# Shaping an antibody interface against an M15 family metallopeptidase

A phenylalanine on a target loop sits where both antibody chains can reach it, offering its ring as a shared packing surface. Elsewhere the site presents tryptophans, arginines and backbone available for hydrogen bonds. The target is an M15 family metallopeptidase from an Armatimonadota bacterium, and the binder is an antibody Fv. All structures and binding changes here come from computation, not experiment.

Target sequence: MSASKAGLDPEFVKKLNRFEEALAKQDIKVVMTCGYRSLEEQNKLYAKGRTAPGSIVTNARGGYSWHNWGLAADYAFIINGKVTWNGPWDIFGKVAASCGLEWGGGWKKFKDRPHVQWTKGQTLAQMRAAKRARQ

Starting design: VH: QVQLVQSGAEVKKPGSSVKVSCKASGYTFTDYDIHWVRQAPGQGLEWMGIITLDYSNTYYNQRFKGRVTITADESTSTAYMELSSLRSEDTAVYYCARTGPFHPVIAYWGQGTLVTVSS VL: DIVMTQTPLSLSVTPGQPASISCRSSQSLFLLEFGPSLHWYLQKPGQSPQLLIYKVLNQGSGVPDRFSGSGSGTDFTLKISRVEAEDVGVYYCMQSHSRLPTFGQGTKLEIK

Modelled complex:
């Protein structure tokens, strides 16, 4: 099942729709595998393999992932009707940049090729601080 | 800069115990899980266990459960692995390791500690 | 336990030529939400292992682009587009899909 765009920032969704359409024009079909994740959902994932059963899947607690703020999305390719991570990542990254998205495959340290985000020049700490101030 | 510095080589007799230390620096010690992996001479890598961030949980490879105890001391930023009832097949290099910053993948390794078990 | 099987177990490569190492898991590592948790490590002679590729696709810190990974399900490949002398060592795949991580048996790469 592909991830819903529900919970994503509305302007980010516009960028993602442009991005997916631009890829499609190059005959590159993608599926969103992860979009918005609430703080509670993130904490449940963080607990796996630590305080809860399963394997460890993330090092991020709630609020420490751009997915928690609706400003990140992860993708895979659909090739011959199958979901795969074996695909044209360099083109994926170039198209993401042309749509105003930050591509994780372009990071200098720990790369994340499936990942795109739009931080608006903010930090995760600033996002957490702003949430506390609204309460 | 992330560093994991392990204690020195040890020679042990069968039936005894060994406790290897792993001193961490360059990061907030309690923010990352610590793994232990060993490598017998000329052999591959074998995962032994993990101690989680706040030291609330350990999980061990069942092959070692009952003989392996992993602990940590926040005040000295040091993790420990103790292997009891040593056998000759426990002769190996023992590594501590930490994950990378985003994904829970082992990314930073200690220099290794050779433990030789011989009579 | 998930058994990881590497082929070949030994490789001898002329500098500048490509190399390819295969890793097969006894169970599917497919996970749609996070992708396959399949990683590659290089252990150079006399050194600790170092992370090379994580989650099939992603170079670790300081790892050159000539190292790339691919695969899904049970079949994974590490490719080196042009082998250099510094690439000698033993390559291991490793899965963290299950609660018990396991490594392949290793592939020794030598310069011919």
């Amino acid at each position: 099942m592909s991830a819903s765009k529900a919970g994503l920032d509305p302007e980010f969704v516009k960028k993602l729709n442009r991005f997916e359409e631009a890829l499609a024009k190059q005959d590159i079909k993608v599926v969103m595998t992860c979009g918005y994740r609430s703080l509670e959902e993130q904490n449940k994932l963080y607990a796996k393999g630590r305080t809860a059963p399963g394997s460890i899947v993330t090092n991020a607690r709630g609020g420490y992932s751009w997915h928690n703020w609706g400003l990140a999305a992860d993708y895979a390719f659909i090739i011959n009707g199958k979901v795969t991570w074996n695909g044209p990542w360099d083109i994926f990254g170039k198209v993401a940049a042309s749509c105003g998205l930050e591509w994780g495959g372009g990071w200098k340290k720990f790369k994340d090729r499936p990942h795109v985000q739009w931080t608006k020049g903010q930090t995760l700490a600033q996002m957490r601080a702003a949430k506390r101030a609204r309460q | 800069q992330v560093q994991l510095v392990q204690s020195g080589a040890e020679v042990k007799k069968p039936g005894s115990s060994v406790k290897v230390s792993c001193k961490a620096s360059g990061y907030t010690f309690t923010d990352y899980d610590i793994h232990w992996v060993r490598q017998a001479p000329g052999q591959g890598l074998e995962w032994m266990g993990i101690i989680t961030l706040d030291y609330s949980n350990t999980y061990y490879n069942q092959r070692f459960k009952g003989r392996v105890t992993i602990t940590a001391d926040e005040s000295t930023s040091t993790a420990y692995m103790e292997l009891s009832s040593l056998r000759s097949e426990d002769t190996a290099v023992y590594y501590c390791a930490r994950t990378g910053p985003f994904h829970p993948v082992i990314a930073y390794w200690g220099q290794g500690t050779l433990v030789t078990v011989s009579s | 336990d998930i058994v990881m099987t590497q082929t070949p177990l030994s490789l001898s490569v002329t500098p500048g030529q490509p190399a390819s190492i295969s890793c097969r898991s006894s169970q599917s590592l497919f996970l749609l939400e996070f992708g396959p948790s399949l990683h590659w490590y290089l252990q150079k002679p006399g050194q600790s292992p170092q992370l090379l590729i994580y989650k099939v696709l992603n170079q670790g810190s300081g790892v050159p682009d000539r190292f790339s990974g691919s695969g899904s399900g049970t079949d994974f490949t590490l490719k080196i587009s042009r082998v250099e002398a510094e690439d000698v060592g033993v390559y291991y795949c490793m899965q963290s899909h299950s609660r018990l991580p396991t490594f392949g048996q290793g592939t020794k790469l030598e310069i011919k």

Numbering runs sequentially along each chain, not by an antibody scheme. Binder residues are marked heavy-chain or light-chain, and all others belong to the target. Each mutant is built on and compared with the working design, the best so far.

## The rim at Tyr46 and Met1

The first mutant combines heavy-chain p.Leu53His with light-chain p.Leu32Tyr, and predicted affinity is essentially unchanged. In CDR-H2, the leucine has no steady partner, whereas histidine hydrogen-bonds to Tyr46 and Arg61. In CDR-L1, tyrosine keeps the packing against Met1 and Thr33, reaches Val83 and bonds to the Met1 backbone. The new polar contacts may only repay the cost of shedding water. Neither edit is kept.

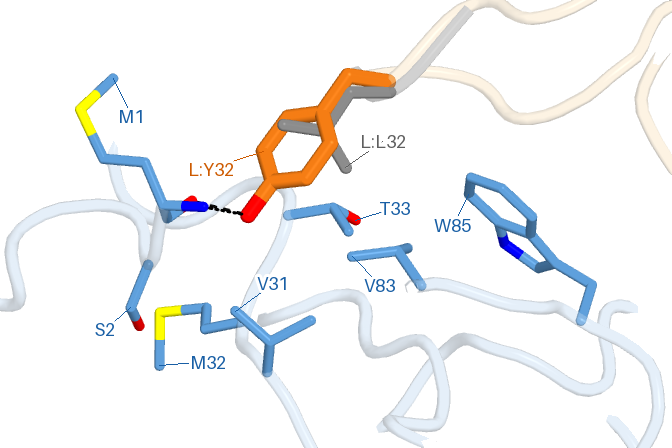
Light-chain p.Leu32Tyr near Met1, Thr33 and Val83, with the old side chain gray, the new one orange and target residues blue. Throughout, dashed lines are the polar contacts of just the one model drawn; some don't hold up in repeat predictions, and the text doesn't count them.

## The Trp85 patch and the Arg50 loop

With heavy-chain p.Ile50Thr and light-chain p.Leu57Trp, predicted binding is far weaker. Heavy-chain Ile50 only grazes Ile56, but light-chain Leu57, in CDR-L2, nestles among Trp85, Trp89, Arg113 and Pro114. Tryptophan may be too large there, although the mutant cannot be placed reliably and either edit could be responsible. Both are dropped.

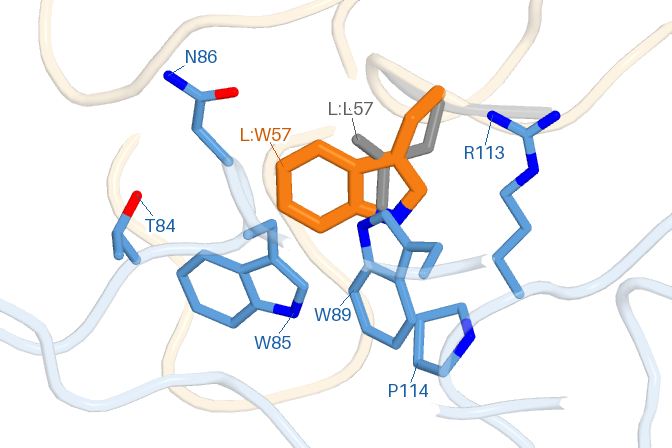
Light-chain p.Leu57Trp laid onto the earlier design's pose, beside Trp85, Trp89, Arg113 and Pro114.

Heavy-chain p.Asn57Tyr plus light-chain p.Pro36Phe gives much lower predicted affinity. The tyrosine rests against Arg50 but gives up the asparagine's hydrogen bond to its backbone. The phenylalanine contacts Trp85, as proline does, while contacts elsewhere with Asn59 and Pro114 disappear. Losing a polar anchor or a loop-stiffening proline could account for the drop. The working design stands.

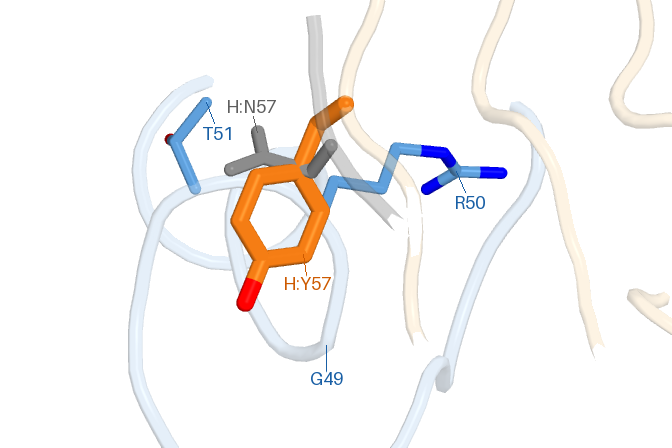
Heavy-chain p.Asn57Tyr beside Gly49, Arg50 and Thr51.

Pairing heavy-chain p.Pro104Ile with light-chain p.Leu57His makes predicted binding stronger. In CDR-H3, proline lies along Ile56, Val57 and Thr58; isoleucine instead meets the shared phenylalanine, Phe110, and bonds through its backbone to Asn59. Heavy-chain Phe102 gains packing against Trp107 and Phe110, though other CDR-H3 hydrogen bonds to Asn59 and Asp112 are lost. The light-chain histidine keeps Trp85 and bonds to its backbone, but no longer packs against Trp89, Arg113 or Pro114. Neither edit can be credited alone, and both enter the working design.

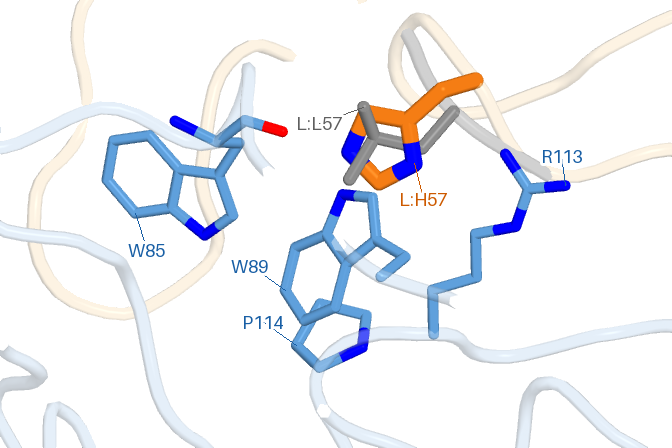
Light-chain p.Leu57His among Trp85, Trp89, Arg113 and Pro114.

Next come heavy-chain p.Thr52Glu and p.Asn57Asp, and predicted affinity is far lower. Before the edits, the threonine leans on Arg50, and the asparagine bonds to that residue's backbone and touches Thr51. Acids near an arginine look attractive, but heavy-chain Asp33 already pairs with it, and aspartate lacks the amide's hydrogen-bond donor. Crowded negative charge is a possible cause, with no dependable structure to confirm it. Neither edit is retained.

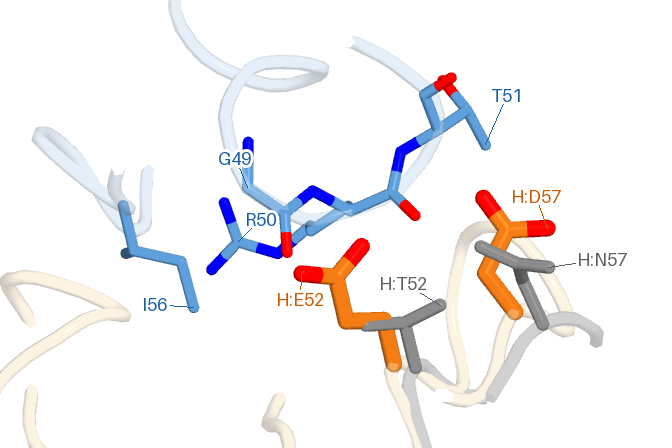
Heavy-chain p.Thr52Glu and p.Asn57Asp laid onto the earlier design's pose, near Arg50, Thr51 and Ile56.

Light-chain p.His57Ile, made alone, yields higher predicted affinity. Isoleucine forfeits the hydrogen bond to the Trp85 backbone but packs against Trp85, Trp89, Arg113 and Pro114, keeping its own backbone bond to Arg113. This clean comparison suggests that filling the largely nonpolar patch is worth more than histidine's polar contact. The edit is carried forward.

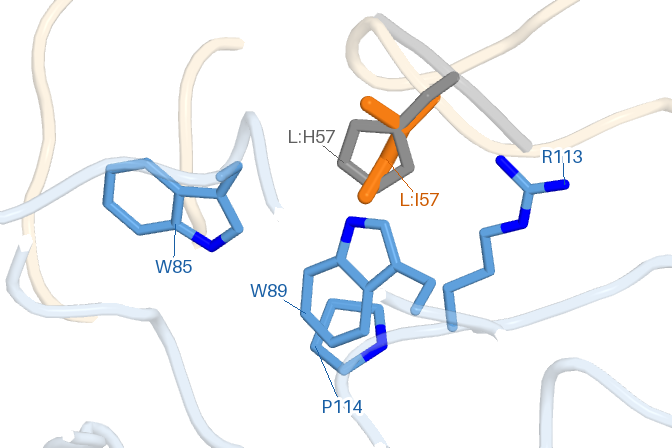
Light-chain p.His57Ile with Trp85, Trp89, Arg113 and Pro114.

## CDR-H3 and the light-chain loops around it

The mutant carrying heavy-chain p.His103Gln and light-chain p.Phe30Thr has much weaker predicted binding. Glutamine exchanges histidine's packing against Thr58 for a backbone bond to Asn59, while heavy-chain Phe102 loses its own bond there and CDR-H2 loses contacts with Tyr46 and Arg50. Threonine still touches Trp85, but presumably covers less of it than an aromatic ring. Both edits are discarded.

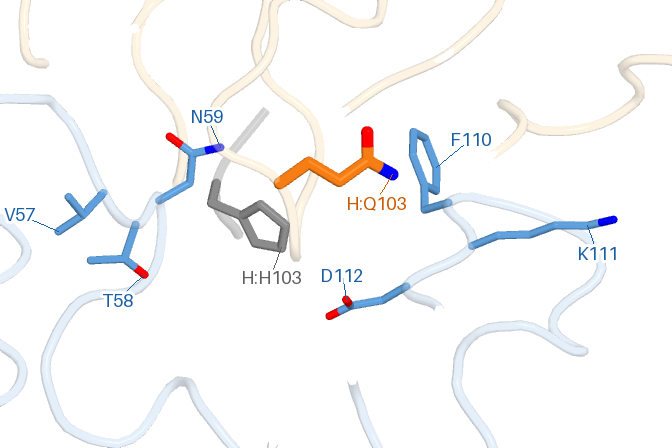
Heavy-chain p.His103Gln near Thr58, Asn59, Phe110 and Asp112.

Light-chain p.Pro36Phe returns alongside light-chain p.Gly60Gln, and predicted affinity is sharply lower. In the working design, the proline sits against Trp85 and the glycine just brushes Lys109 and Phe110. The mutant's placement is too uncertain to show new contacts. Both mutants that replace this proline fare badly, which hints that it matters without isolating its effect. The working design is unchanged.

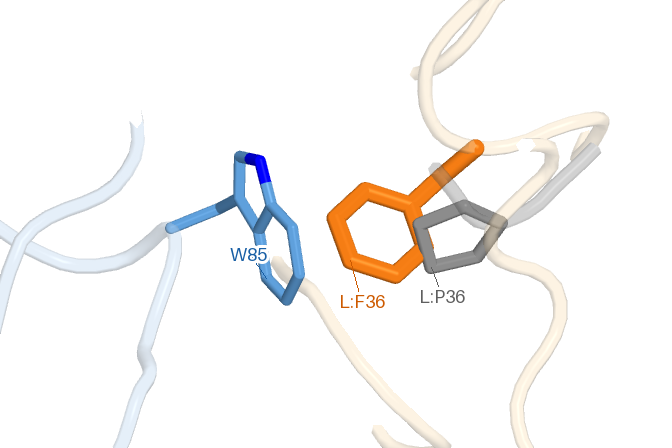
Light-chain p.Pro36Phe beside Trp85.

Under heavy-chain p.Pro101His and light-chain p.Gly60Leu, predicted binding becomes far weaker. Locally little changes: histidine meets Phe110 as proline does, and leucine only skims it. However, heavy-chain Phe102 and Ile104 lose their backbone bonds to Asn59, suggesting that CDR-H3 has changed shape. Neither edit is adopted.

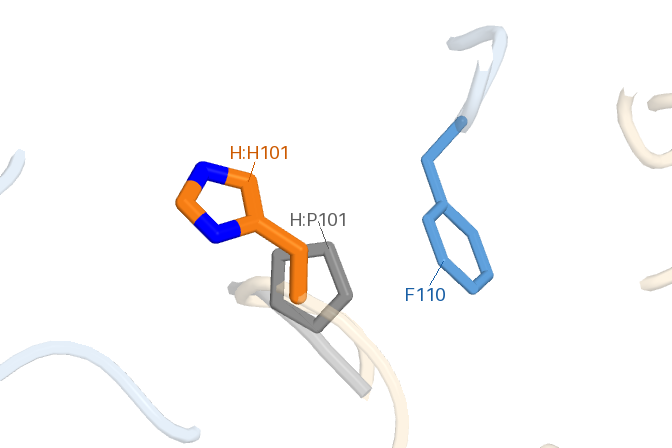
Heavy-chain p.Pro101His beside Phe110.

Combining heavy-chain p.His103Asn with light-chain p.Arg99Ser lowers predicted affinity. Like glutamine, asparagine trades Thr58 packing for a backbone bond to Asn59. In CDR-L3, arginine lies against Gly54, whereas the short serine scarcely reaches Gly54 and Ser55. Reduced packing at either position may be the cost, and the pair is set aside.

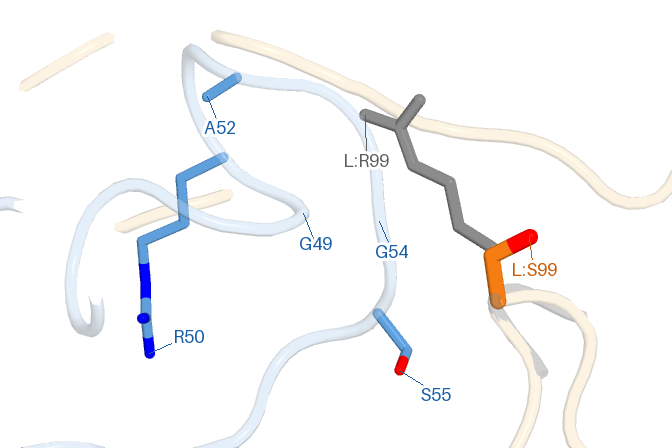
Light-chain p.Arg99Ser near Arg50, Gly54 and Ser55.

For heavy-chain p.Gly100Tyr with light-chain p.Phe34Val, predicted binding is weaker. Tyrosine gains Phe110 but loses glycine's backbone bond to Asn59, and neighboring CDR-H3 contacts rearrange. The light-chain phenylalanine spans Leu45 and Val57, while valine keeps only a glancing contact with Val57. Extra packing at Phe110 apparently does not offset these losses, so the working design stays.

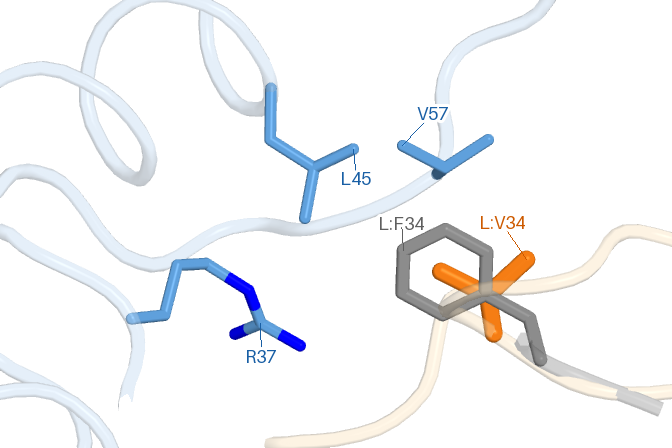
Light-chain p.Phe34Val with Arg37, Leu45 and Val57.

On its own, heavy-chain p.Ile104Met leaves predicted affinity much lower. Isoleucine supplies Phe110 packing and a backbone bond to Asn59; methionine holds no lasting contact. Other contacts with Arg61 and Phe110 also vanish. Both residues are hydrophobic, so the likely difference is that a branched, less flexible side chain supports the loop better. Isoleucine remains.

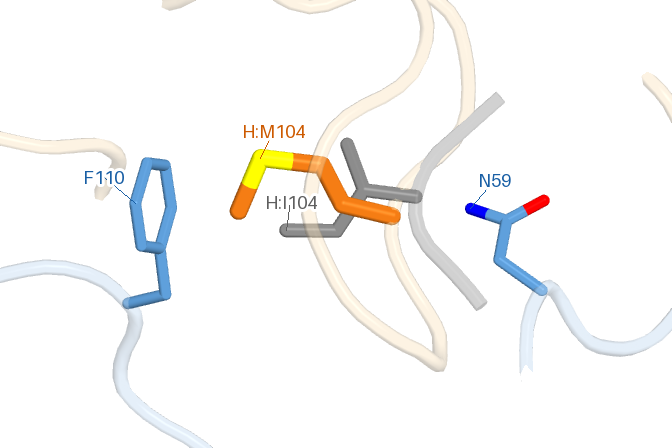
Heavy-chain p.Ile104Met near Asn59 and Phe110.

## The surfaces facing CDR-L1 and the Gly54 to Asn59 loop

Heavy-chain p.Ile104Pro together with light-chain p.Leu32Phe gives stronger predicted binding. Proline, the starting residue, gives up isoleucine's contacts and again lies along Ile56, Val57 and Thr58. Hydrogen bonds return from heavy-chain Thr99 to Asn59, and from heavy-chain His103 to Asn59 and Asp112. Where the light-chain leucine touches Thr33 and Val83, phenylalanine also covers Met1 and Val31.

A broad nonpolar ring plausibly suits that surface. Still, tyrosine brings no net gain there in a different pairing, and the proline may contribute here. Both edits join the working design.

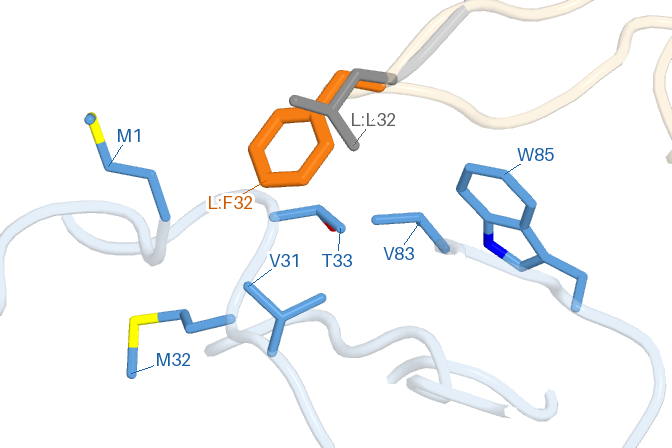
Light-chain p.Leu32Phe with Met1, Val31, Thr33 and Val83.

With light-chain p.Gly35Tyr and p.Arg99Thr, predicted affinity is far lower. Glycine hardly contacts Trp85, whereas tyrosine packs against it and Pro114 and hydrogen-bonds to Asp112. Threonine retains Gly54 and adds a backbone bond to Ser55. These gains do not explain the result. Light-chain Glu33 loses the target's Cys34 and light-chain Phe34 loses the target's Val57, so replacing glycine may distort CDR-L1. Neither edit is kept.

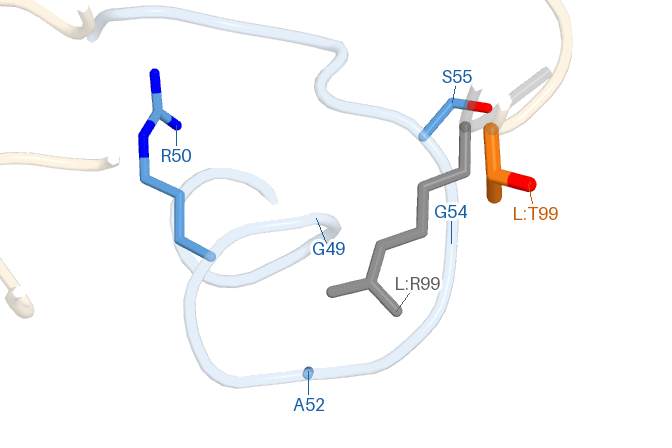
Light-chain p.Arg99Thr near Arg50, Gly54 and Ser55.

## The whole interface

The best design overall differs from the start by light-chain p.Leu32Phe and p.Leu57Ile, and its predicted binding is far stronger.

Final design: VH: QVQLVQSGAEVKKPGSSVKVSCKASGYTFTDYDIHWVRQAPGQGLEWMGIITLDYSNTYYNQRFKGRVTITADESTSTAYMELSSLRSEDTAVYYCARTGPFHPVIAYWGQGTLVTVSS VL: DIVMTQTPLSLSVTPGQPASISCRSSQSLFLFEFGPSLHWYLQKPGQSPQLLIYKVINQGSGVPDRFSGSGSGTDFTLKISRVEAEDVGVYYCMQSHSRLPTFGQGTKLEIK

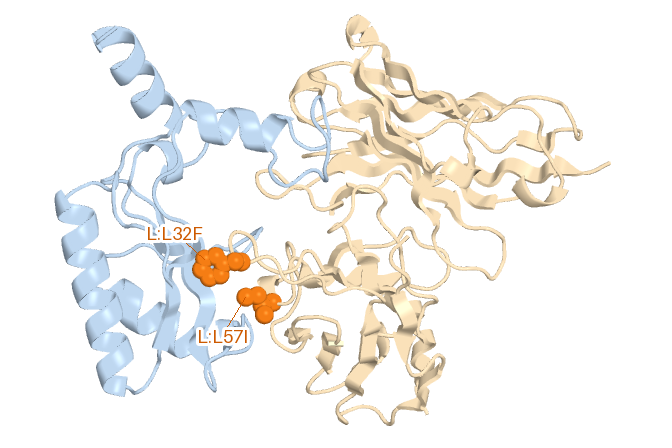
The final complex, with the target pale blue, the binder pale orange and the side chains that differ from the start as orange spheres.

The predictions favor well-fitted nonpolar side chains on the light chain. Light-chain Ile57 fills the patch between Trp85, Trp89 and Pro114, and light-chain Phe32 covers the surface around Val31 and Val83. Light-chain Phe30 and Pro36 meet the target's Trp85, while light-chain Phe34 bridges Leu45 and Val57.

They also favor a CDR-H3 that presents its backbone to Asn59 and packs against Phe110, retaining heavy-chain Gly100, Pro101 and His103, with a constrained proline or isoleucine at heavy-chain position 104. The target's Arg50 is served by the acid of heavy-chain Asp33 and the neutral amide of heavy-chain Asn57. Further salt bridges join heavy-chain Asp54 to Arg61 and light-chain Glu33 to Arg37.

The clearest thing to avoid is methionine at heavy-chain position 104. With less certainty, since the edits come in pairs, the predictions disfavor extra acids around Arg50, tryptophan at light-chain position 57, smaller replacements for the CDR-L1 phenylalanines, and bulky residues at the tested loop glycines, heavy-chain Pro101 or light-chain Pro36.